The site on this Cytophagales response regulator poses a problem of mixed chemistry. Its helices and loops present acidic and basic side chains alongside exposed backbone and small nonpolar patches, so a binder has to pair charges of both signs while covering the hydrophobic surface between them.

Target sequence: MRTLLIIEDNTDIREGTVELLELAGFRVLSAPEGNTGLELIHKCKPDLVFCDVLMPGLSGYDVLTSIRRTVEFQDLPFYFISALAEPIDERRGLELGAMGYLKKPYTEDDLLNSINREFSSPGQHT

Starting nanobody (VHH) sequence: QVQLQESGGGLVQAGGSLRLSCAASGNTYFYLRTGWYRQAPGKEREFVAAIGALGETDYADSVKGRFTISRDNAKNTVYLQMNSLKPEDTAVYYCASRRGRYWGQGTQVTVSS

Predicted structure:
Amino acid sequence: MRTLLIIEDNTDIREGTVELLELAGFRVLSAPEGNTGLELIHKCKPDLVFCDVLMPGLSGYDVLTSIRRTVEFQDLPFYFISALAEPIDERRGLELGAMGYLKKPYTEDDLLNSINREFSSPGQHT
Amino acid sequence: QVQLQESGGGLVQAGGSLRLSCAASGNTYFYLRTGWYRQAPGKEREFVAAIGALGETDYADSVKGRFTISRDNAKNTVYLQMNSLKPEDTAVYYCASRRGRYWGQGTQVTVSS
């Protein structure tokens, strides 16, 4: 069973996303802000992170930068989430090592496609 | 699906230099930790060098001071500059992303004495 982490400051979006992913058969951790998200990453070592770009306090960029400095998490799959209307520089996030961006509102399929891309690849190092 | 393509291998005399390239295509996992491994005949594949998303580098002791890894984000390419080559550097060199989650097909480096 894969463990996922959602870092999202909006409670309704965070809880709705957790419900979707739990129904899809994942263990799901959630954090309402970046510092708690970082704590969960280090303690629980999730298999994939979905994280808002813009949050009060630590941004999604701050969270990603922090974990990429740690050799253990340099390969942790990390997707940003952003509102459709937010003008963001997607190149910046990719150069920090994000796997991609999901635009709100996202569907269950958007989430599952990102997850399956990461966990169904042949040729993984064992 | 990430596709990694190595180039730049060949035959060189001891003391010479080569520059290997690893071009990534398919998707954007290139910005994650990417590196080089090598395998000589009859030996296990061994780590050579890697570069992380933030540009931090890591080298095997046997190549420190002789090899330099770098990345050009505009070209989605990682380079391995190999100087002061020795016959023991002879191997197939593989580009790998994410500690070997994705592998290239390999490029032969042969260093003659």

All structures and binding effects described here are computed predictions, and none has been measured. Residues are numbered sequentially along each chain, not by an antibody scheme.

In the starting model, the binder's CDR1 reaches target Q74, the stretch from R91 to M99, and the helical pair R117 and E118. CDR2 meets target R68, R69 and Q74, while the arginines of CDR3 engage target V71, D75 and E118. Each step mutates the template, meaning the best design so far, and is compared with it.

## Step 1: F30D

Binder F30, in CDR1, has no steady contact with the target. Replacing it with aspartate decreases predicted affinity, and the starting design remains the template. The variant cannot be placed reliably on the target, and the contacts do not explain the loss.

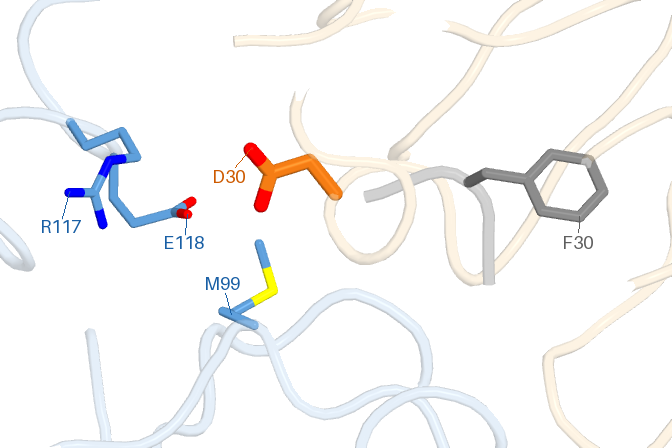
F30D is overlaid on the template's pose near target M99, R117 and E118, with the old side chain gray, the new one orange and target residues blue. Here and below, any dashes link polar atoms that lie close in one sampled model; only those that persist from model to model count as bonds in the text.

## Step 2: A53L/R99I

Binder A53, in CDR2, only grazes target E95, L96 and G97, whereas R99 in CDR3 forms a salt bridge with target D75 and a hydrogen bond to the V71 backbone. Predicted affinity decreases sharply, so the pair is dropped. No dependable binding geometry emerges. Isoleucine cannot reproduce the arginine's polar contacts, which is a plausible cause, although the larger residue at 53 may also contribute.

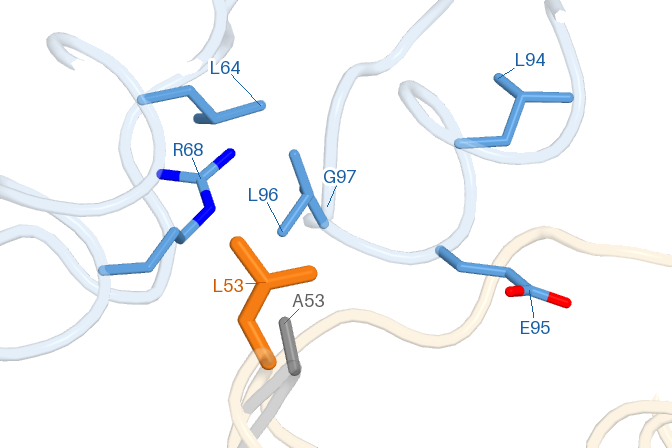
A53L is overlaid on the template's pose beside target R68, E95, L96 and G97.

## Step 3: R33F/G100S

These mutations replace CDR1 residue R33, which hydrogen-bonds to target Q74, and CDR3 residue G100, which brushes target G123, Q124 and H125. The result is a large decrease in predicted affinity, and the template stands. The variant's placement is uncertain. Phenylalanine lacks a side-chain hydrogen-bond donor, and serine may restrict a flexible loop, but the two effects cannot be separated.

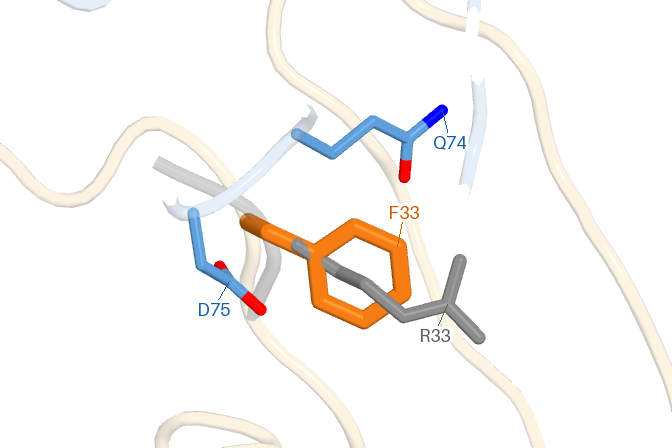
R33F is superimposed on the template's pose next to target Q74 and D75.

## Step 4: L54R

In CDR2, L54 rests against target R68 and R69. With arginine here, predicted affinity decreases steeply, so leucine stays. The modelled complex is unreliable, but repulsion is a reasonable inference: leucine can lie along the hydrocarbon portions of the two target arginines, while another arginine brings a like charge.

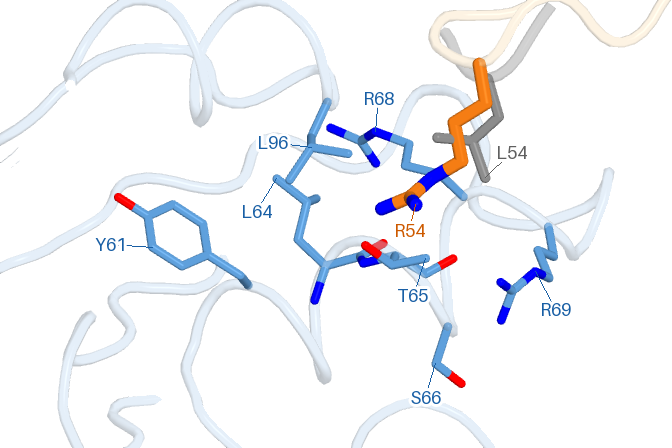
L54R is laid onto the template's pose among target T65, R68, R69 and L96.

## Step 5: Y31F/L32N

Within CDR1, Y31 hydrogen-bonds to target R91 and leans on L94 and E95, while binder L32 covers target G97 and M99. Mutating both decreases predicted affinity, and neither change is kept. The variant has no well-defined pose. Either removing the tyrosine hydroxyl or putting a polar amide on a nonpolar patch could be responsible.

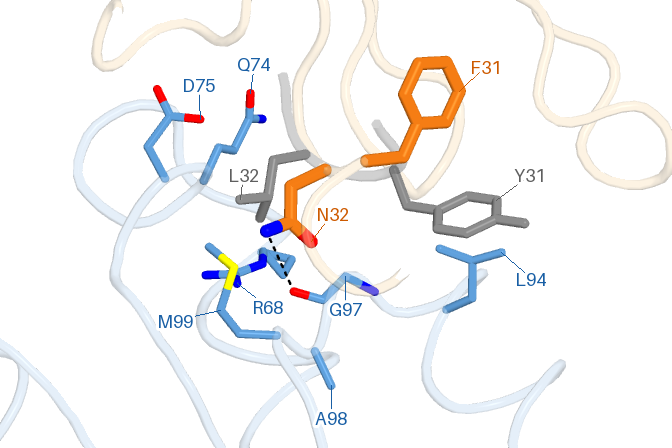
Y31F and L32N appear with target L94, G97, A98 and M99.

## Step 6: A53I

Isoleucine replaces the CDR2 alanine that lightly touches target E95, L96 and G97. Predicted affinity decreases markedly, leaving the template unchanged. No trustworthy contacts can be assigned. The bulkier, branched side chain may be hard to accommodate with the rest of the interface as it stands.

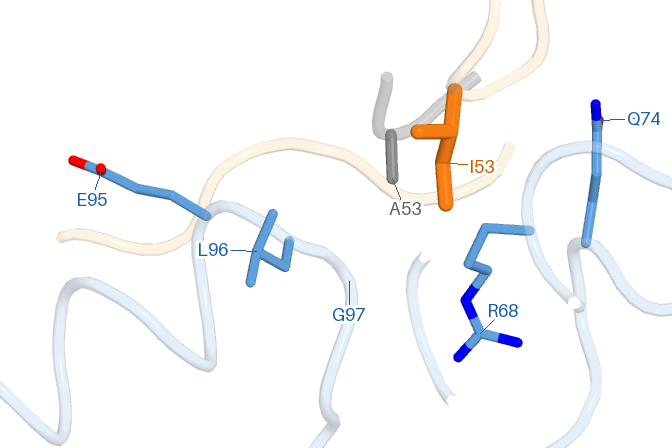
A53I is shown beside target R68, E95, L96 and G97.

## Step 7: Y29R/A53I

The same CDR2 mutation is now paired with a change at Y29 in CDR1, which lies against target M99, R117 and E118 and hydrogen-bonds to E118. Predicted affinity increases, and the double mutant becomes the template.

Binder R29 contacts target M99 and hydrogen-bonds to its backbone, while I53 fits against target R68, E95 and L96. Binder L32 gains contact with target D75, binder R33 adds a backbone hydrogen bond to that aspartate, and binder E56 meets target R69. Binder Y31 loses its packing against target L94 and E95. Since A53I alone is unfavorable, R29 makes the difference in this background, perhaps by reseating CDR1 so that the isoleucine fits. Whether I53 adds a benefit of its own is unresolved.

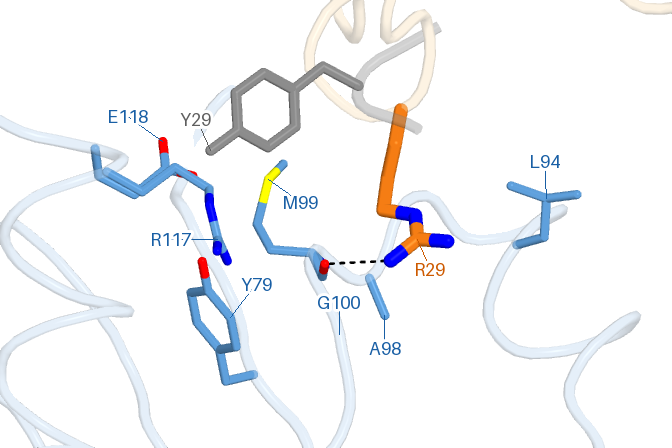
Y29R is shown with target L94, M99, R117 and E118.

## Step 8: R33S

In the new template, binder R33 hydrogen-bonds to target Q74 and engages D75 through packing and a backbone hydrogen bond. Shortening it to serine causes a large decrease in predicted affinity, so arginine is retained. The pose becomes uncertain, probably because serine is too short to span both target residues and offers no charge to complement D75.

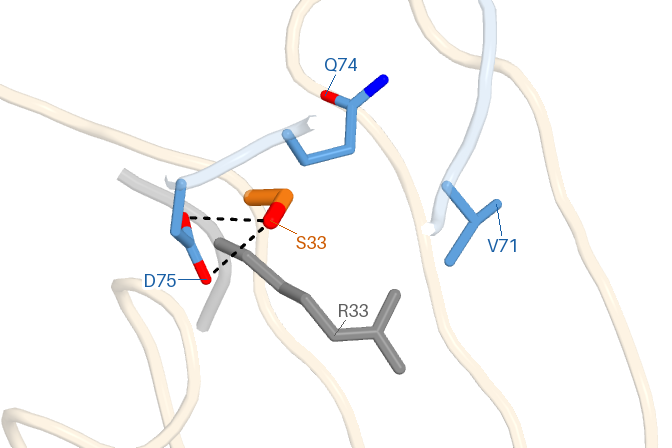
R33S appears next to target V71, Q74 and D75.

## Step 9: G52T

G52 in CDR2 makes only marginal contact with target Q74. Predicted affinity decreases strongly with threonine, which is not carried forward. No convincing complex is obtained. A branched side chain may crowd target Q74 or disturb a loop conformation that depends on glycine.

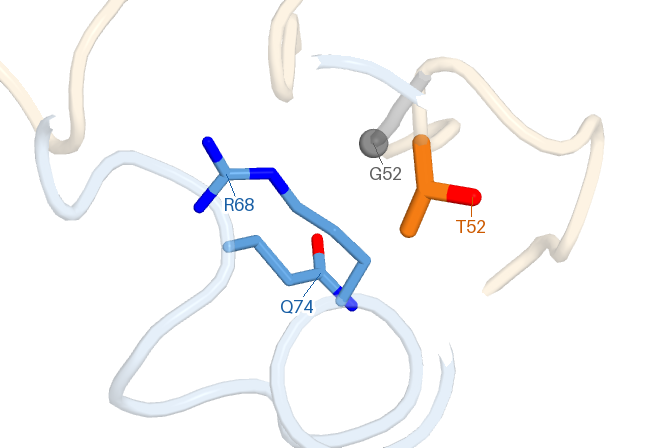
G52T is shown near target R68 and Q74.

## Step 10: R98I

CDR3 residue R98 links two acidic target residues, forming a salt bridge with E118 while lying against D75 and hydrogen-bonding to its backbone. Isoleucine greatly decreases predicted affinity and is discarded. The binder no longer has a reliable placement, consistent with the loss of a long, positive side chain that reaches both acids.

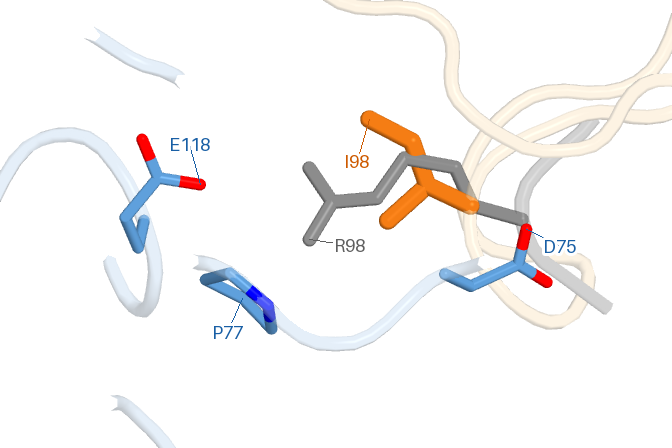
R98I is drawn with target D75, P77 and E118.

## Step 11: F30D

The mutation from step 1 returns in a template where binder F30 rests on target M99 and R117. This time predicted affinity increases, and D30 joins R29 and I53 in the template.

The aspartate forms a salt bridge with target R117. That pairing apparently outweighs two possible costs: binder R29 now sits near the like charge of R117, and binder I53 loses contact with target L96. The contrast with step 1 suggests that Y29R/A53I brings position 30 within reach of a charged partner, so the same mutation has a different value in the new background.

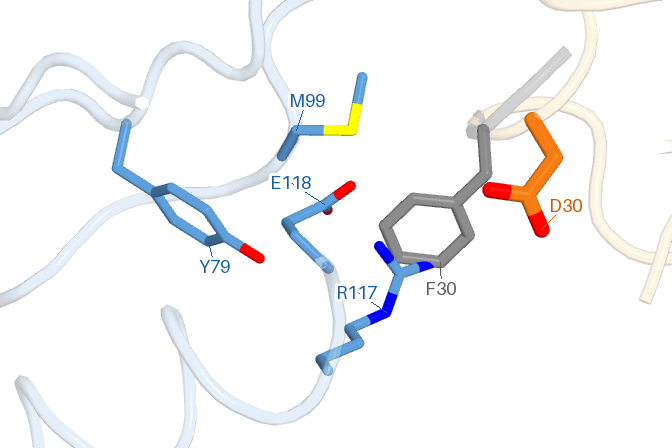
F30D is shown with target Y79, M99, R117 and E118.

## Step 12: R29Y/T34V

Binder R29, which contacts target M99 and bonds to its backbone close to R117, reverts to tyrosine. T34, also in CDR1 but without a lasting target contact, becomes valine. Together they decrease predicted affinity, and the template is unchanged.

Binder Y29 lies against target M99 and R117 and hydrogen-bonds to R117, while binder V34 makes no steady contact. Binder R101 gains a salt bridge with target E118, but binder L32 loses contact with target M99. A looser hold on M99 may outweigh the gains, though an indirect effect of V34 cannot be excluded.

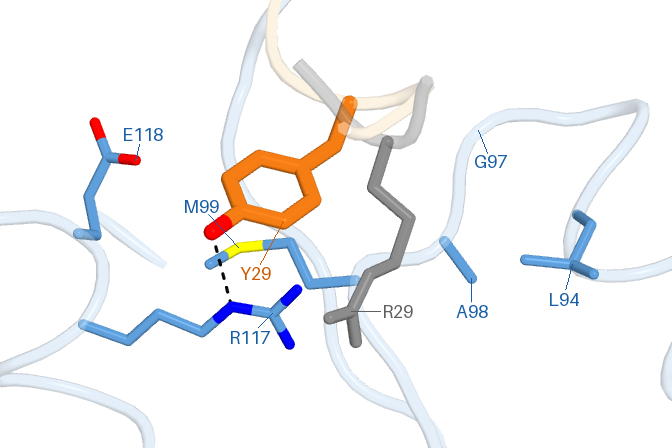
R29Y appears among target G97, M99, R117 and E118.

## Step 13: N27V/L32S

Of these two CDR1 residues, N27 has no persistent target partner, and L32 covers target G97 and M99. A steep decrease in predicted affinity follows, and both mutations are set aside. The variant's geometry is unresolved. Loss of leucine's nonpolar surface is the more direct explanation, but its share is not isolated.

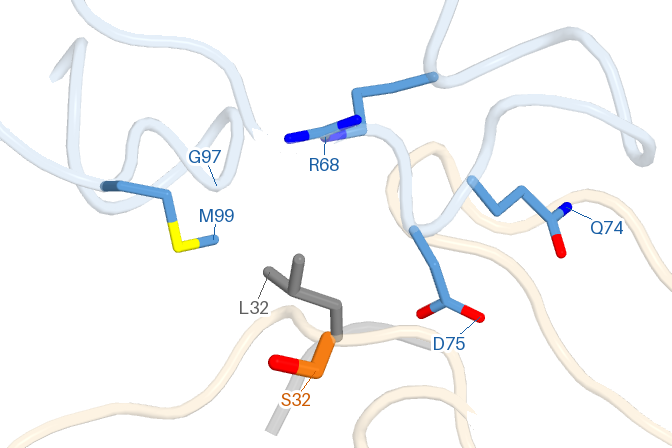
L32S is overlaid on the template's pose near target D75, G97 and M99.

## Step 14: L54E/R98N

Binder L54 now nestles against target T65, R68 and L96, while binder R98 contacts target D75 and pairs with E118. Predicted affinity decreases substantially, so the template keeps both residues. No credible pose is found. Although glutamate could attract target R68, it gives up hydrophobic packing, and asparagine cannot form the CDR3 salt bridge. Either loss could account for the result.

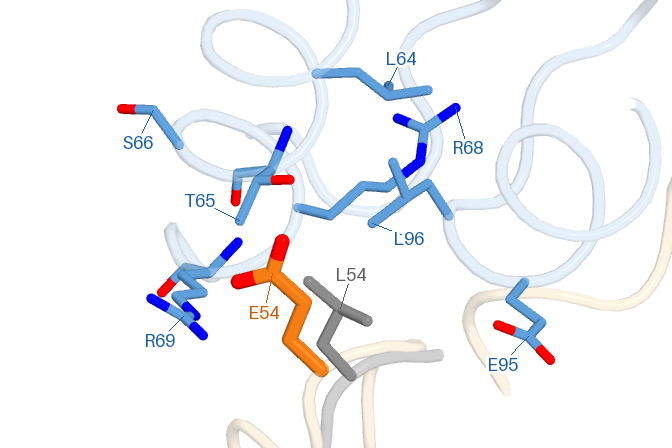
L54E is superimposed on the template's pose among target T65, R68, R69 and L96.

## Step 15: L32H/I51Y

Histidine replaces the CDR1 leucine over target G97 and M99, and tyrosine replaces I51, a CDR2 residue that just reaches target Q74. The pair decreases predicted affinity by a wide margin and is not adopted. The model cannot position this variant with confidence. A polar ring may suit the M99 patch poorly, while tyrosine's bulk may distort CDR2.

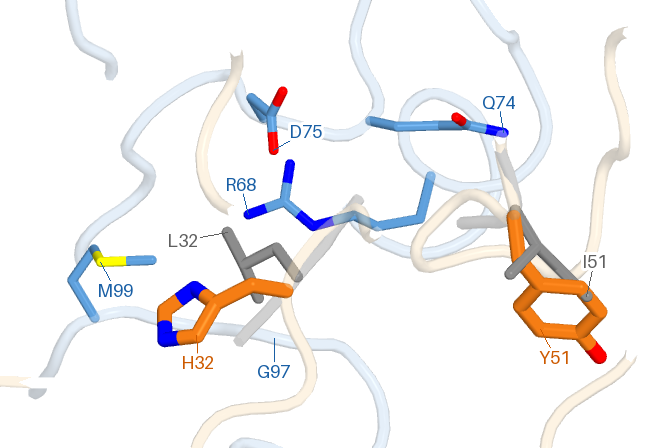
L32H and I51Y are laid onto the template's pose near target Q74, G97 and M99.

## Step 16: L32Y/E56Q

Binder L32, on the same G97 and M99 patch of the target, changes along with CDR2 residue E56, which contacts target R69 and makes a backbone hydrogen bond with Q74. Predicted affinity decreases sharply, and the template stands. The new contacts are too uncertain to describe. Tyrosine may be too large for the leucine's place, and glutamine removes a negative charge beside target R69.

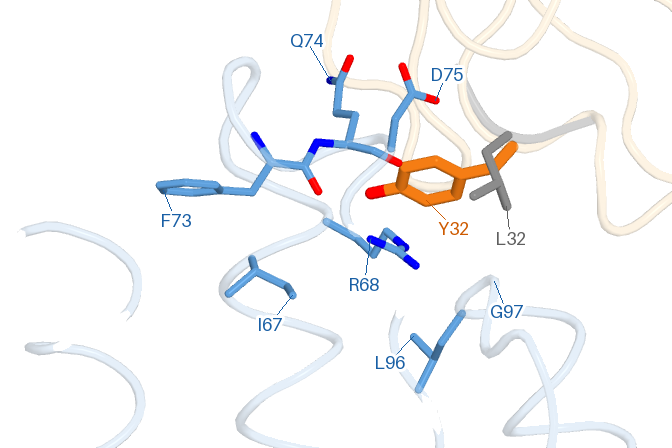
L32Y is overlaid on the template's pose beside target R68, Q74, D75 and G97.

## Step 17: R29E

This mutation reverses the charge of binder R29, which lies on target M99, bonds to its backbone and sits near R117. The decrease in predicted affinity is large, and arginine stays.

Binder E29 still touches target M99 but lacks the hydrogen bond, and binder R33 loses its backbone hydrogen bond to target D75. Relieving an apparent repulsion therefore seems to matter less than keeping these bonds. A second acid beside binder D30 may also unsettle the loop.

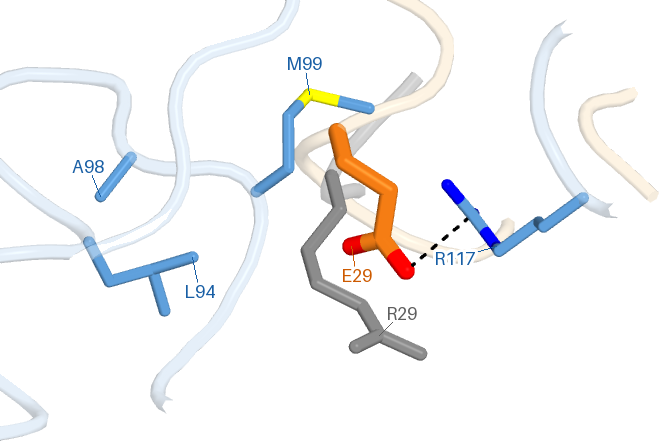
R29E is shown with target L94, A98, M99 and R117.

## Step 18: R33Q

Binder R33 lies against target Q74 and D75 and forms hydrogen bonds with both. Glutamine strongly decreases predicted affinity and is not retained. No reliable binding mode remains. Together with the serine result, this suggests that polarity alone is insufficient and that arginine's reach, charge or both are needed.

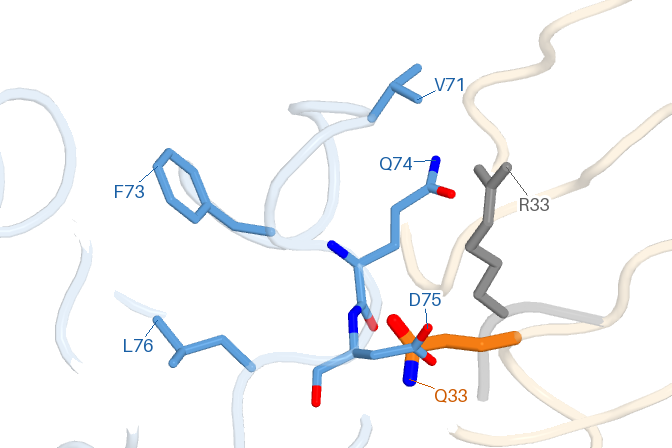
R33Q is superimposed on the template's pose near target V71, Q74 and D75.

## Step 19: Y102D

Y102 in CDR3 has no sustained contact with the target. With aspartate in its place, predicted affinity decreases greatly, and the template is kept.

Binder D102 makes no steady contact either, but binder R98 loses its salt bridge with target E118, and binder R99 loses its bond to the target V71 backbone. A backbone hydrogen bond to target Q74 also shifts from binder E56 to G52. The effect appears indirect: the new acid may divert the nearby arginines, or the tyrosine may support the loop that presents them.

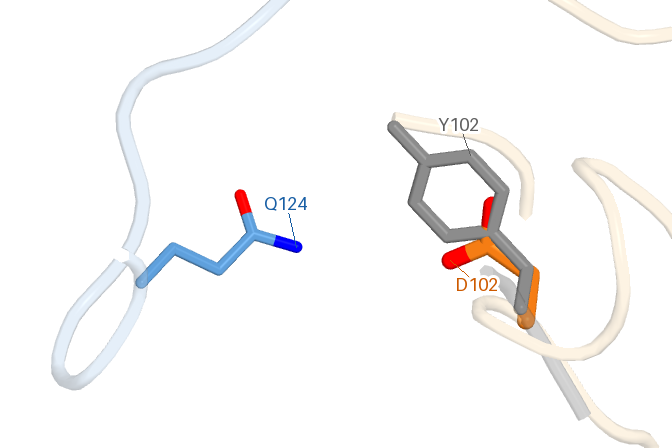
Y102D is drawn with target Q124.

## The final design

The best design is the template from step 11, carrying Y29R/F30D/A53I. Its predicted affinity is far higher than that of the starting nanobody, and its interface is modelled with moderate confidence.

Final sequence: QVQLQESGGGLVQAGGSLRLSCAASGNTRDYLRTGWYRQAPGKEREFVAAIGILGETDYADSVKGRFTISRDNAKNTVYLQMNSLKPEDTAVYYCASRRGRYWGQGTQVTVSS

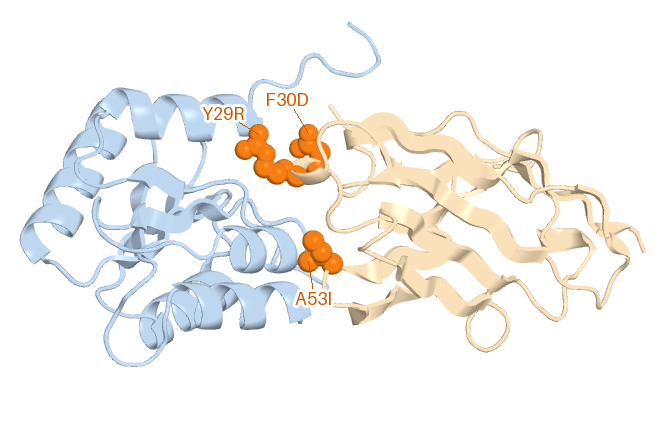
The final complex is shown with the target pale blue, the binder pale orange and the side chains changed by Y29R/F30D/A53I as orange spheres.

## What the target wants from a binder

Around target M99 and R117, the predictions favor an arginine at binder position 29 to reach the backbone, an aspartate at 30 to pair with R117, and a leucine at 32 to cover G97 and M99. These choices are coupled: I53 appears in an improved design only alongside R29, and D30 helps only after both are present.

The target loop from V71 to D75, together with E118, favors long, positive side chains. Single mutations support arginine at binder positions 33 and 98, while the case for R99 and R101 rests mainly on modelled contacts. Against the target helix bearing R68 and R69, the preferred CDR2 has aliphatic residues at 53 and 54, keeps glycine at 52 and retains glutamate at 56.

The predictions disfavor a positive charge at binder position 54, an acid at 29 or 102, and shorter neutral residues at 33 or 98. Every replacement of binder L32 also fares poorly, although each comes with a second mutation. Positions with little direct contact, such as binder G52 and Y102, warrant caution too, since they may shape the loops that carry the interface.